Binder edits against the FDX-ACB domain of phenylalanine--tRNA ligase

The target was the FDX-ACB domain of the phenylalanine--tRNA ligase beta subunit from Ralstonia nicotianae: PRVPAVTRDIALVVRQDVGVQDLVDAFEKAAAGMPWQRYLQGVVLFDEFRPKAATAAIGAQEKSLAFRITLQDTDSTLQDDLVEAATQQLIRAAGDAFGARLR

The starting design was an 80-residue minibinder: NPFEIPEDGGFYEFEIEFRDADTGIEFTVRVRVQMSGVTAEEVDALRRRLARESVETHSRAFGLNLVLLSSSVRELYPAQ

Computed backbone of the complex, before any changes:
């Protein structure tokens, strides 16, 4: 039987002028050469939330983007620390490149 | 490619509009779902369910009192 994939959902608040493709490109760059890259099955936007005016929770010039990160090793269940490292490195890349904050 | 929408289809984008009942501020949500082997009726049923669930989810996440205004769906394809 196939080893199940592991998923993590992250939600990032970014400026509205940050393109989804710009974030995806930054994620791809951050993954390049990392030991967990070979397990990466998907980094997929699944929810984009945009206000039409400022609120207490999210500014008028911000949006919330949720990504699903999927990893799988065909031979074994991936350890949580490897999955967490991949997740944190992707979050950090978005923060460094665009000032993204985790929601 | 883990960073791209799969070429063999089955990706749908639902667009949902809300209003916060307390402030009148409007919001747009786009939700992407991968589904294979589904009928148009199943996609439409999911659109209705996602609209209801999105009200609750985003109200909770952002401390809002959202009311549904509209929802729609389209299928996504990768760029040629």
């Amino acid at each position: 039987p196939r080893v199940p994939a592991v998923t993590r959902d992250i939600a990032l608040v970014v400026r509205q002028d940050v393109g989804v493709q710009d974030l995806v490109d930054a994620f791809e760059k951050a993954a390049a050469g990392m030991p967990w890259q070979r397990y990466l099955q998907g980094v997929v936007l699944f929810d984009e939330f945009r206000p039409k005016a400022a609120t207490a929770a999210i500014g008028a010039q911000e949006k919330s983007l949720a990504f699903r990160i999927t990893l799988q090793d065909t031979d074994s269940t991936l350890q949580d620390d490897l999955v967490e490292a991949a997740t944190q490195q992707l979050i950090r890349a978005a923060g460094d490149a665009f000032g993204a904050r985790l929601r | 490619n883990p960073f791209e929408i799969p070429e063999d289809g089955g990706f749908y984008e639902f667009e949902i509009e809300f209003r916060d009942a307390d402030t009148g501020i409007e919001f747009t949500v786009r939700v992407r779902v991968q589904m294979s082997g589904v009928t148009a009726e199943e996609v439409d049923a999911l659109r209705r369910r996602l609209a209801r669930e999105s009200v609750e989810t985003h109200s909770r996440a952002f401390g809002l009192n959202l009311v549904l205004l509209s929802s729609s769906v389209r299928e996504l394809y990768p760029a040629q």

All structures and outcomes were computed, not measured, with changes in binding judged by how a predictive model scored each variant's interface.

The first trial, R30T in the binder's second strand, came out ahead of the starting design in the prediction. Arginine had formed a salt bridge with target E48, but had also held its positive charge near target R50. Threonine gave up both and kept the backbone hydrogen bond to E48, so relief from repulsion may have outweighed the lost bridge. This variant became the incumbent.

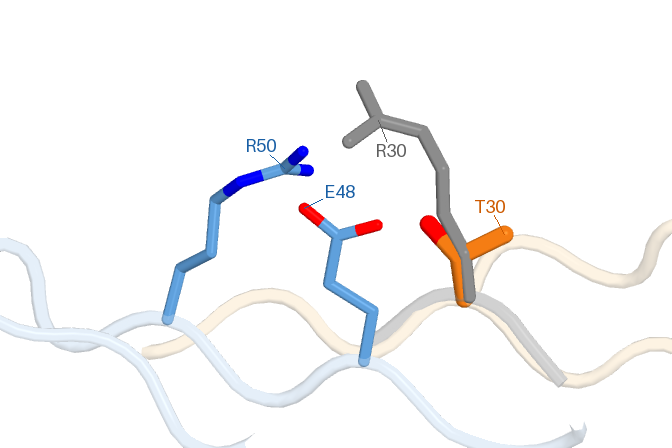
R30T beside target E48 and R50, with the old side chain in gray, the new one in orange and target residues in blue. Here and below, any dashes link polar atoms that lie close in one sampled model; the text goes by what most predictions agree on, which may be fewer bonds.

V29A, one position earlier on that strand, outperformed the incumbent in silico and was kept. Valine had rested against target E48 and F49, whereas alanine only grazed them and D47. Binder L64 and L66 now reached F49, which suggests that the smaller side chain let other hydrophobic groups close around the ring.

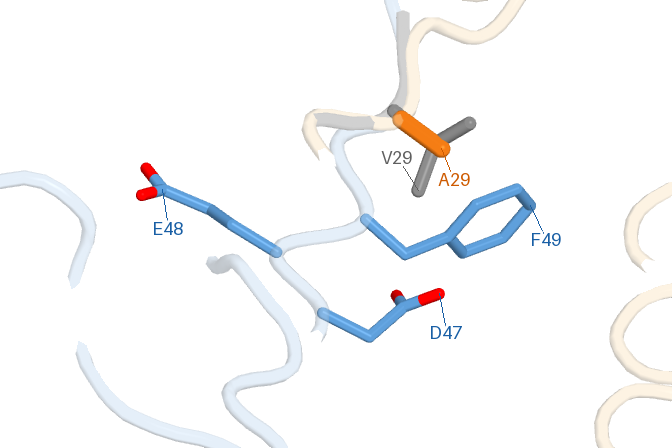
V29A with target D47, E48 and F49.

V31W, also in the second strand, was inferior by the score. Valine had made only glancing contact with target F46 and D47, and tryptophan lay against both. The added contact brought no benefit, perhaps because a bulky ring was hard to accommodate beside the charged aspartate.

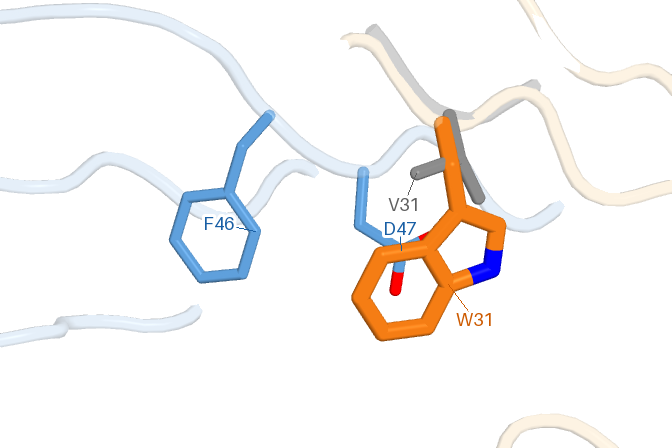
V31W with target F46 and D47.

In the binder's first strand, F18I came out behind in the prediction. Phenylalanine had sat against target F49, which isoleucine scarcely reached, and binder L64 lost its contact with that ring too. Thinner hydrophobic cover on F49 probably cost more than was gained from a new salt bridge between binder E17 and target K52.

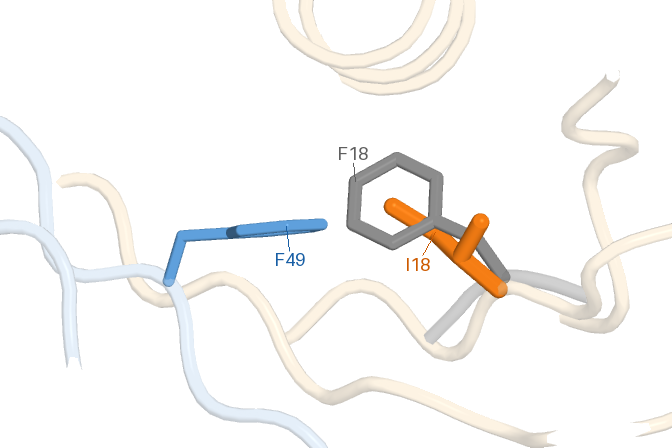
F18I with target F49.

A29T returned a branched side chain to the second strand, and it underperformed in silico. Where alanine had hardly met the target, threonine hydrogen-bonded to D47 and the E48 backbone and leaned on F49. Binder E17 and T28 also gained contacts, but binder I25, F27 and F62 parted from target loop residues A53, T55 and A57, respectively. With both valine and threonine behind alanine, a branched residue here seemed to interfere with the surrounding fit.

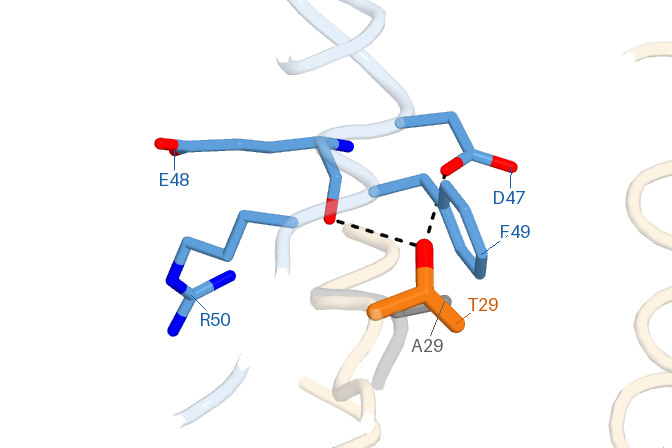
A29T with target D47, E48, F49 and R50.

With A61Q, in the binder's first helix, the design stayed about level by the score. Glutamine preserved the backbone hydrogen bond to target R103 but lost alanine's packing against it, while binder F62 picked up target V13. These changes may have offset each other, and the edit was not kept.

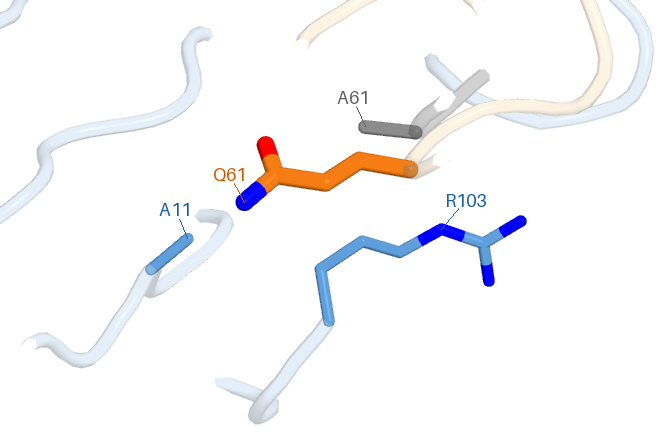
A61Q with target A11 and R103.

The charge reversal E26K, in the second strand, roughly tied with the incumbent in the prediction and was set aside. Lysine lost glutamate's salt bridge to target K52, though it still lay against that residue and paired with its backbone. Binder E17 formed its own bridge to K52, possibly compensating. Elsewhere, binder T28 gained contact with target R50, while contacts with target A31, A53 and T55 were lost.

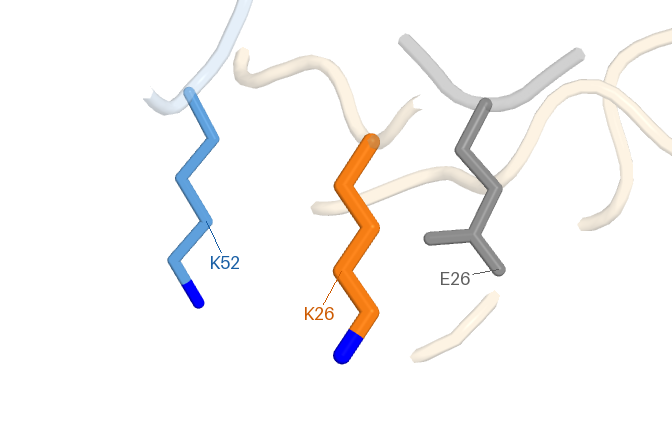
E26K with target K52.

T28I made no clear difference in silico, so threonine stayed. Isoleucine retained the second strand's backbone hydrogen bond to target R50 and added packing against R50 and K52, whose long side chains offer nonpolar surface. The bridge from binder E17 to K52 appeared again. However, binder I25 and F27 let go of the target loop around A53 and T55, which may have cancelled the gains.

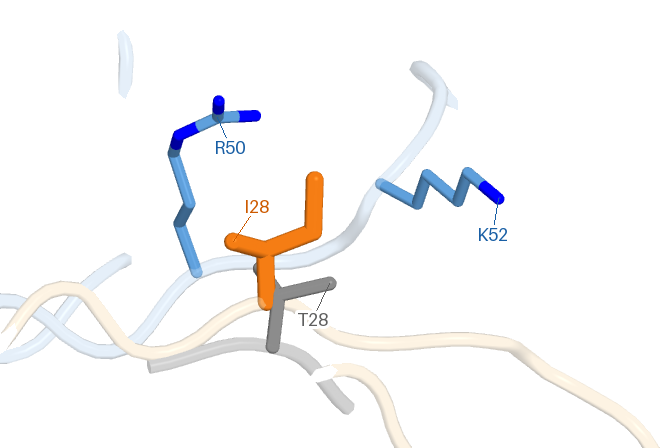
T28I with target R50 and K52.

T30K restored a positive charge to binder position 30 and was on a par with the incumbent by the score. Like threonine, which was retained, lysine made only the backbone hydrogen bond to target E48, and binder E17 again bridged to target K52. Lysine showed none of arginine's close approach to target R50, so the earlier penalty probably arose from arginine's shape or the placement of its charge.

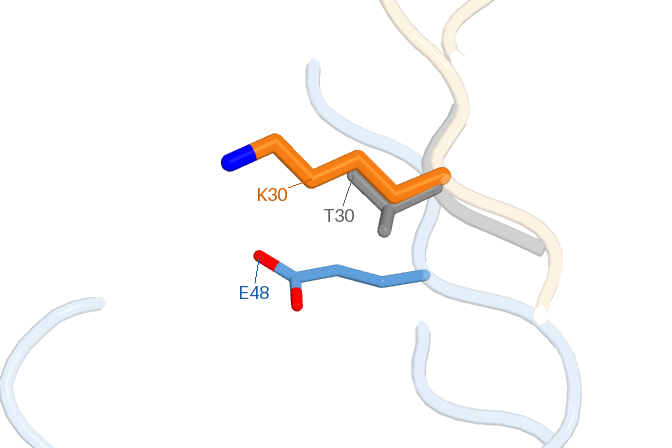
T30K with target E48.

F18L came out about even in the prediction and was not carried forward. Leucine maintained the packing that phenylalanine had made against target F49, and the bridge between binder E17 and target K52 recurred. An aromatic ring therefore seemed unnecessary at this first-strand site, where leucine, branching farther from the backbone than isoleucine, could still reach its partner.

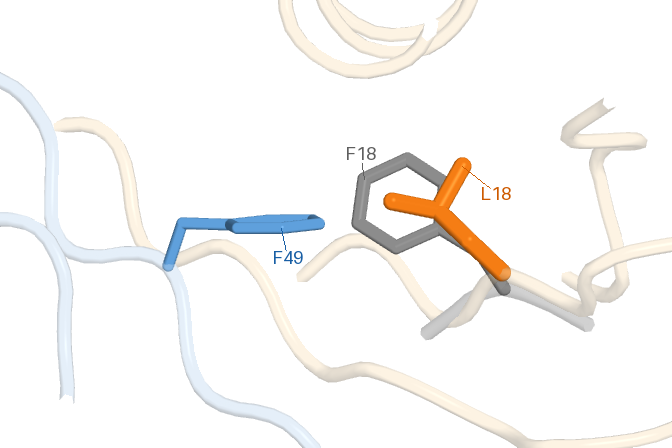
F18L with target F49.

A larger ring at the same site, F18W, proved inferior by the score. Tryptophan still met target F49, as binder A29 now did, and binder E17 and T28 gained contacts with target K52. Binder I25 and F27, however, lost their hold on the target loop at A53 and T55. The bulk may have shifted the neighboring strand, although the same losses had been tolerated with T28I and cannot be the whole explanation.

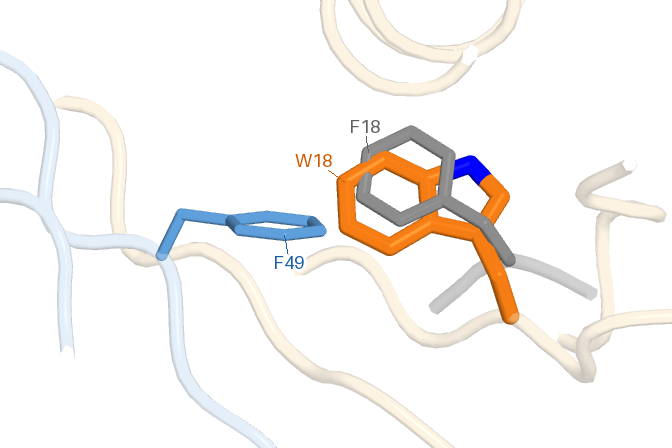
F18W with target F49.

H58W, in the first helix, underperformed the incumbent in silico. Histidine had hydrogen-bonded to target D47 and rested on F49. Tryptophan did both and extended to target A11, S64 and A66, while binder V31 and F62 gained contacts too. Yet the backbone hydrogen bond between binder R32 and target F46 disappeared, suggesting that room for the larger ring came at the expense of strand pairing.

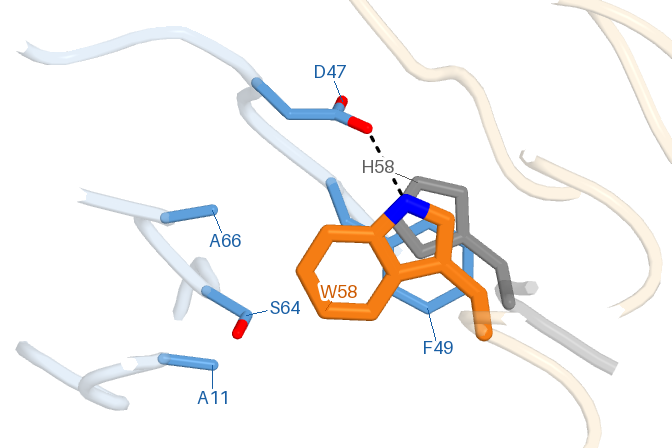
H58W with target A11, D47, F49, S64 and A66.

E26Y left the score essentially unchanged, and the incumbent stood. Tyrosine kept the backbone bond and packing with target K52 without glutamate's salt bridge. The surrounding contacts shifted as they had with lysine, including the new bridge from binder E17 and the separation of binder F27 from target T55. Since acidic, basic and aromatic residues fared alike, this position appeared to contribute mainly through its backbone.

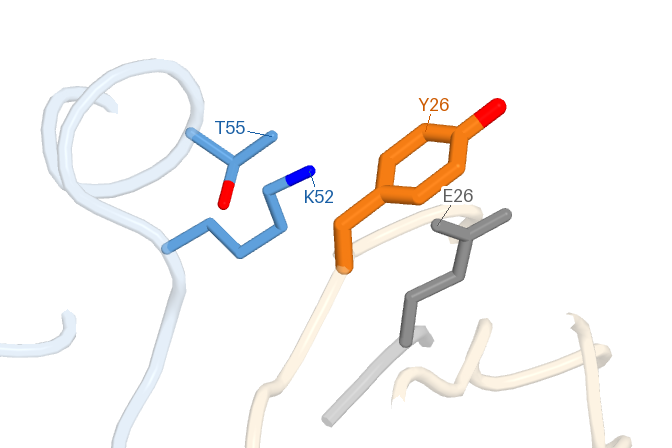
E26Y with target K52 and T55.

H58V came out far behind in the prediction. The binder could not be placed reliably on the target, so there were no new contacts to interpret. Valine is shorter than histidine and its side chain cannot hydrogen-bond, making the loss of the helix's link to target D47 and F49 a plausible cause.

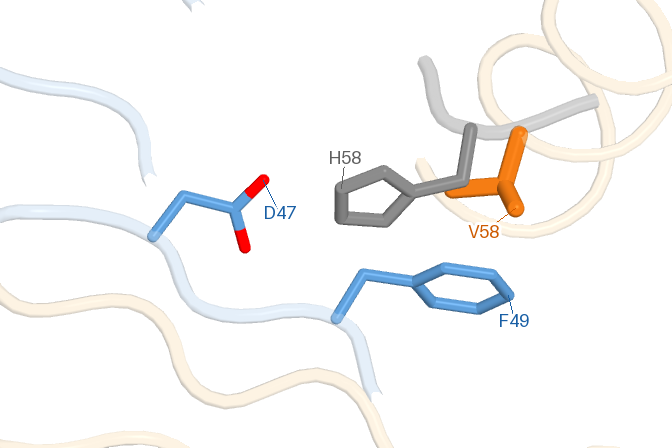
H58V with target D47 and F49.

R32W, in the second strand, was superior by the score and gave the new incumbent. Arginine had supplied only a backbone hydrogen bond to target F46. Tryptophan preserved it and spread across target L45, F46, D47 and E48. Binder F62 also gained target V13, while binder F3 lost target A31. The broad ring probably helped by covering more of the target strand while leaving the pairing intact.

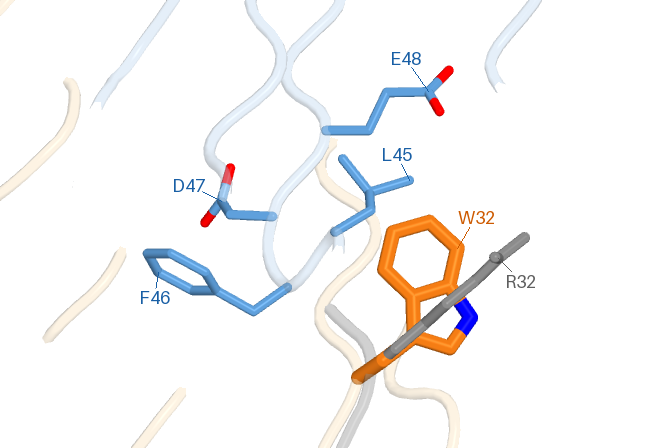
R32W with target L45, F46, D47 and E48.

On that background, V31S performed about the same in silico and was not adopted. Serine replaced valine's faint contact with target F46 and D47 with a hydrogen bond to D47. That bond may only have repaid the cost of removing water from the two polar groups.

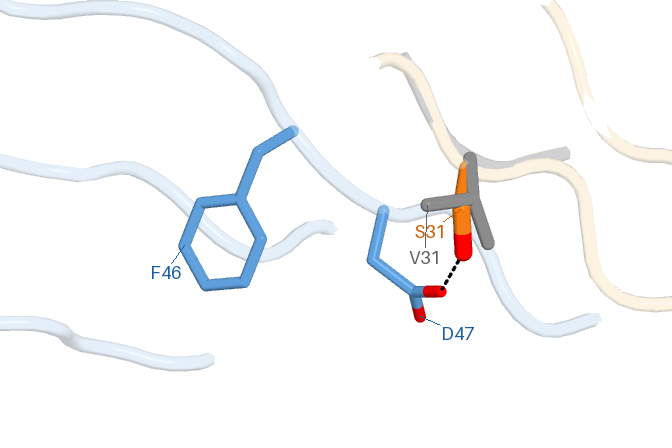
V31S with target F46 and D47.

The best design overall was R30T+V29A+R32W, which came out far ahead of the start in the prediction and had a confidently modelled interface: NPFEIPEDGGFYEFEIEFRDADTGIEFTATVWVQMSGVTAEEVDALRRRLARESVETHSRAFGLNLVLLSSSVRELYPAQ

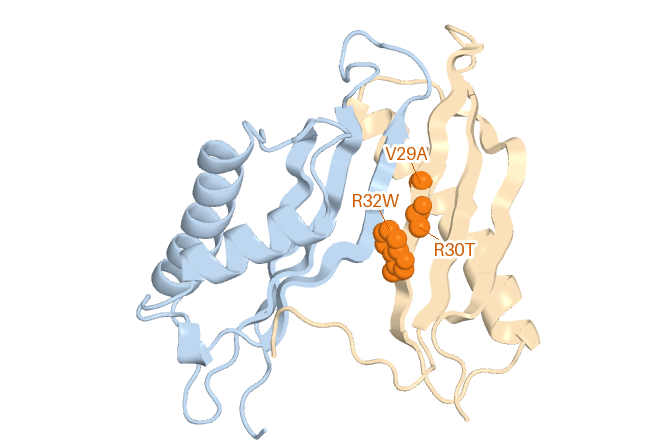
The whole final complex, with the target in pale blue, the binder in pale orange and the side chains of R30T+V29A+R32W as orange spheres.

The predictions favored a binder whose second strand paired with the target backbone, joining binder positions 26, 28, 30 and 32 to target K52, R50, E48 and F46. Along that strand they preferred alanine at 29, threonine or lysine at 30 and tryptophan at 32. Valine and serine both suited 31, and positions 26 and 28 tolerated the replacements tried. Binder P2 and F3 held a further patch around target L40 and V43, though neither was varied.

Target F49 lay at the center of the favored packing, surrounded by binder F18, F27, H58, F62, L64 and L66. Binder position 18 did best with phenylalanine or leucine, and 58 with histidine, which also hydrogen-bonded to target D47. The binder residues to avoid, by the score, were arginine at 30, valine or threonine at 29, isoleucine at 18, tryptophan at 18, 31 or 58, and above all valine at 58.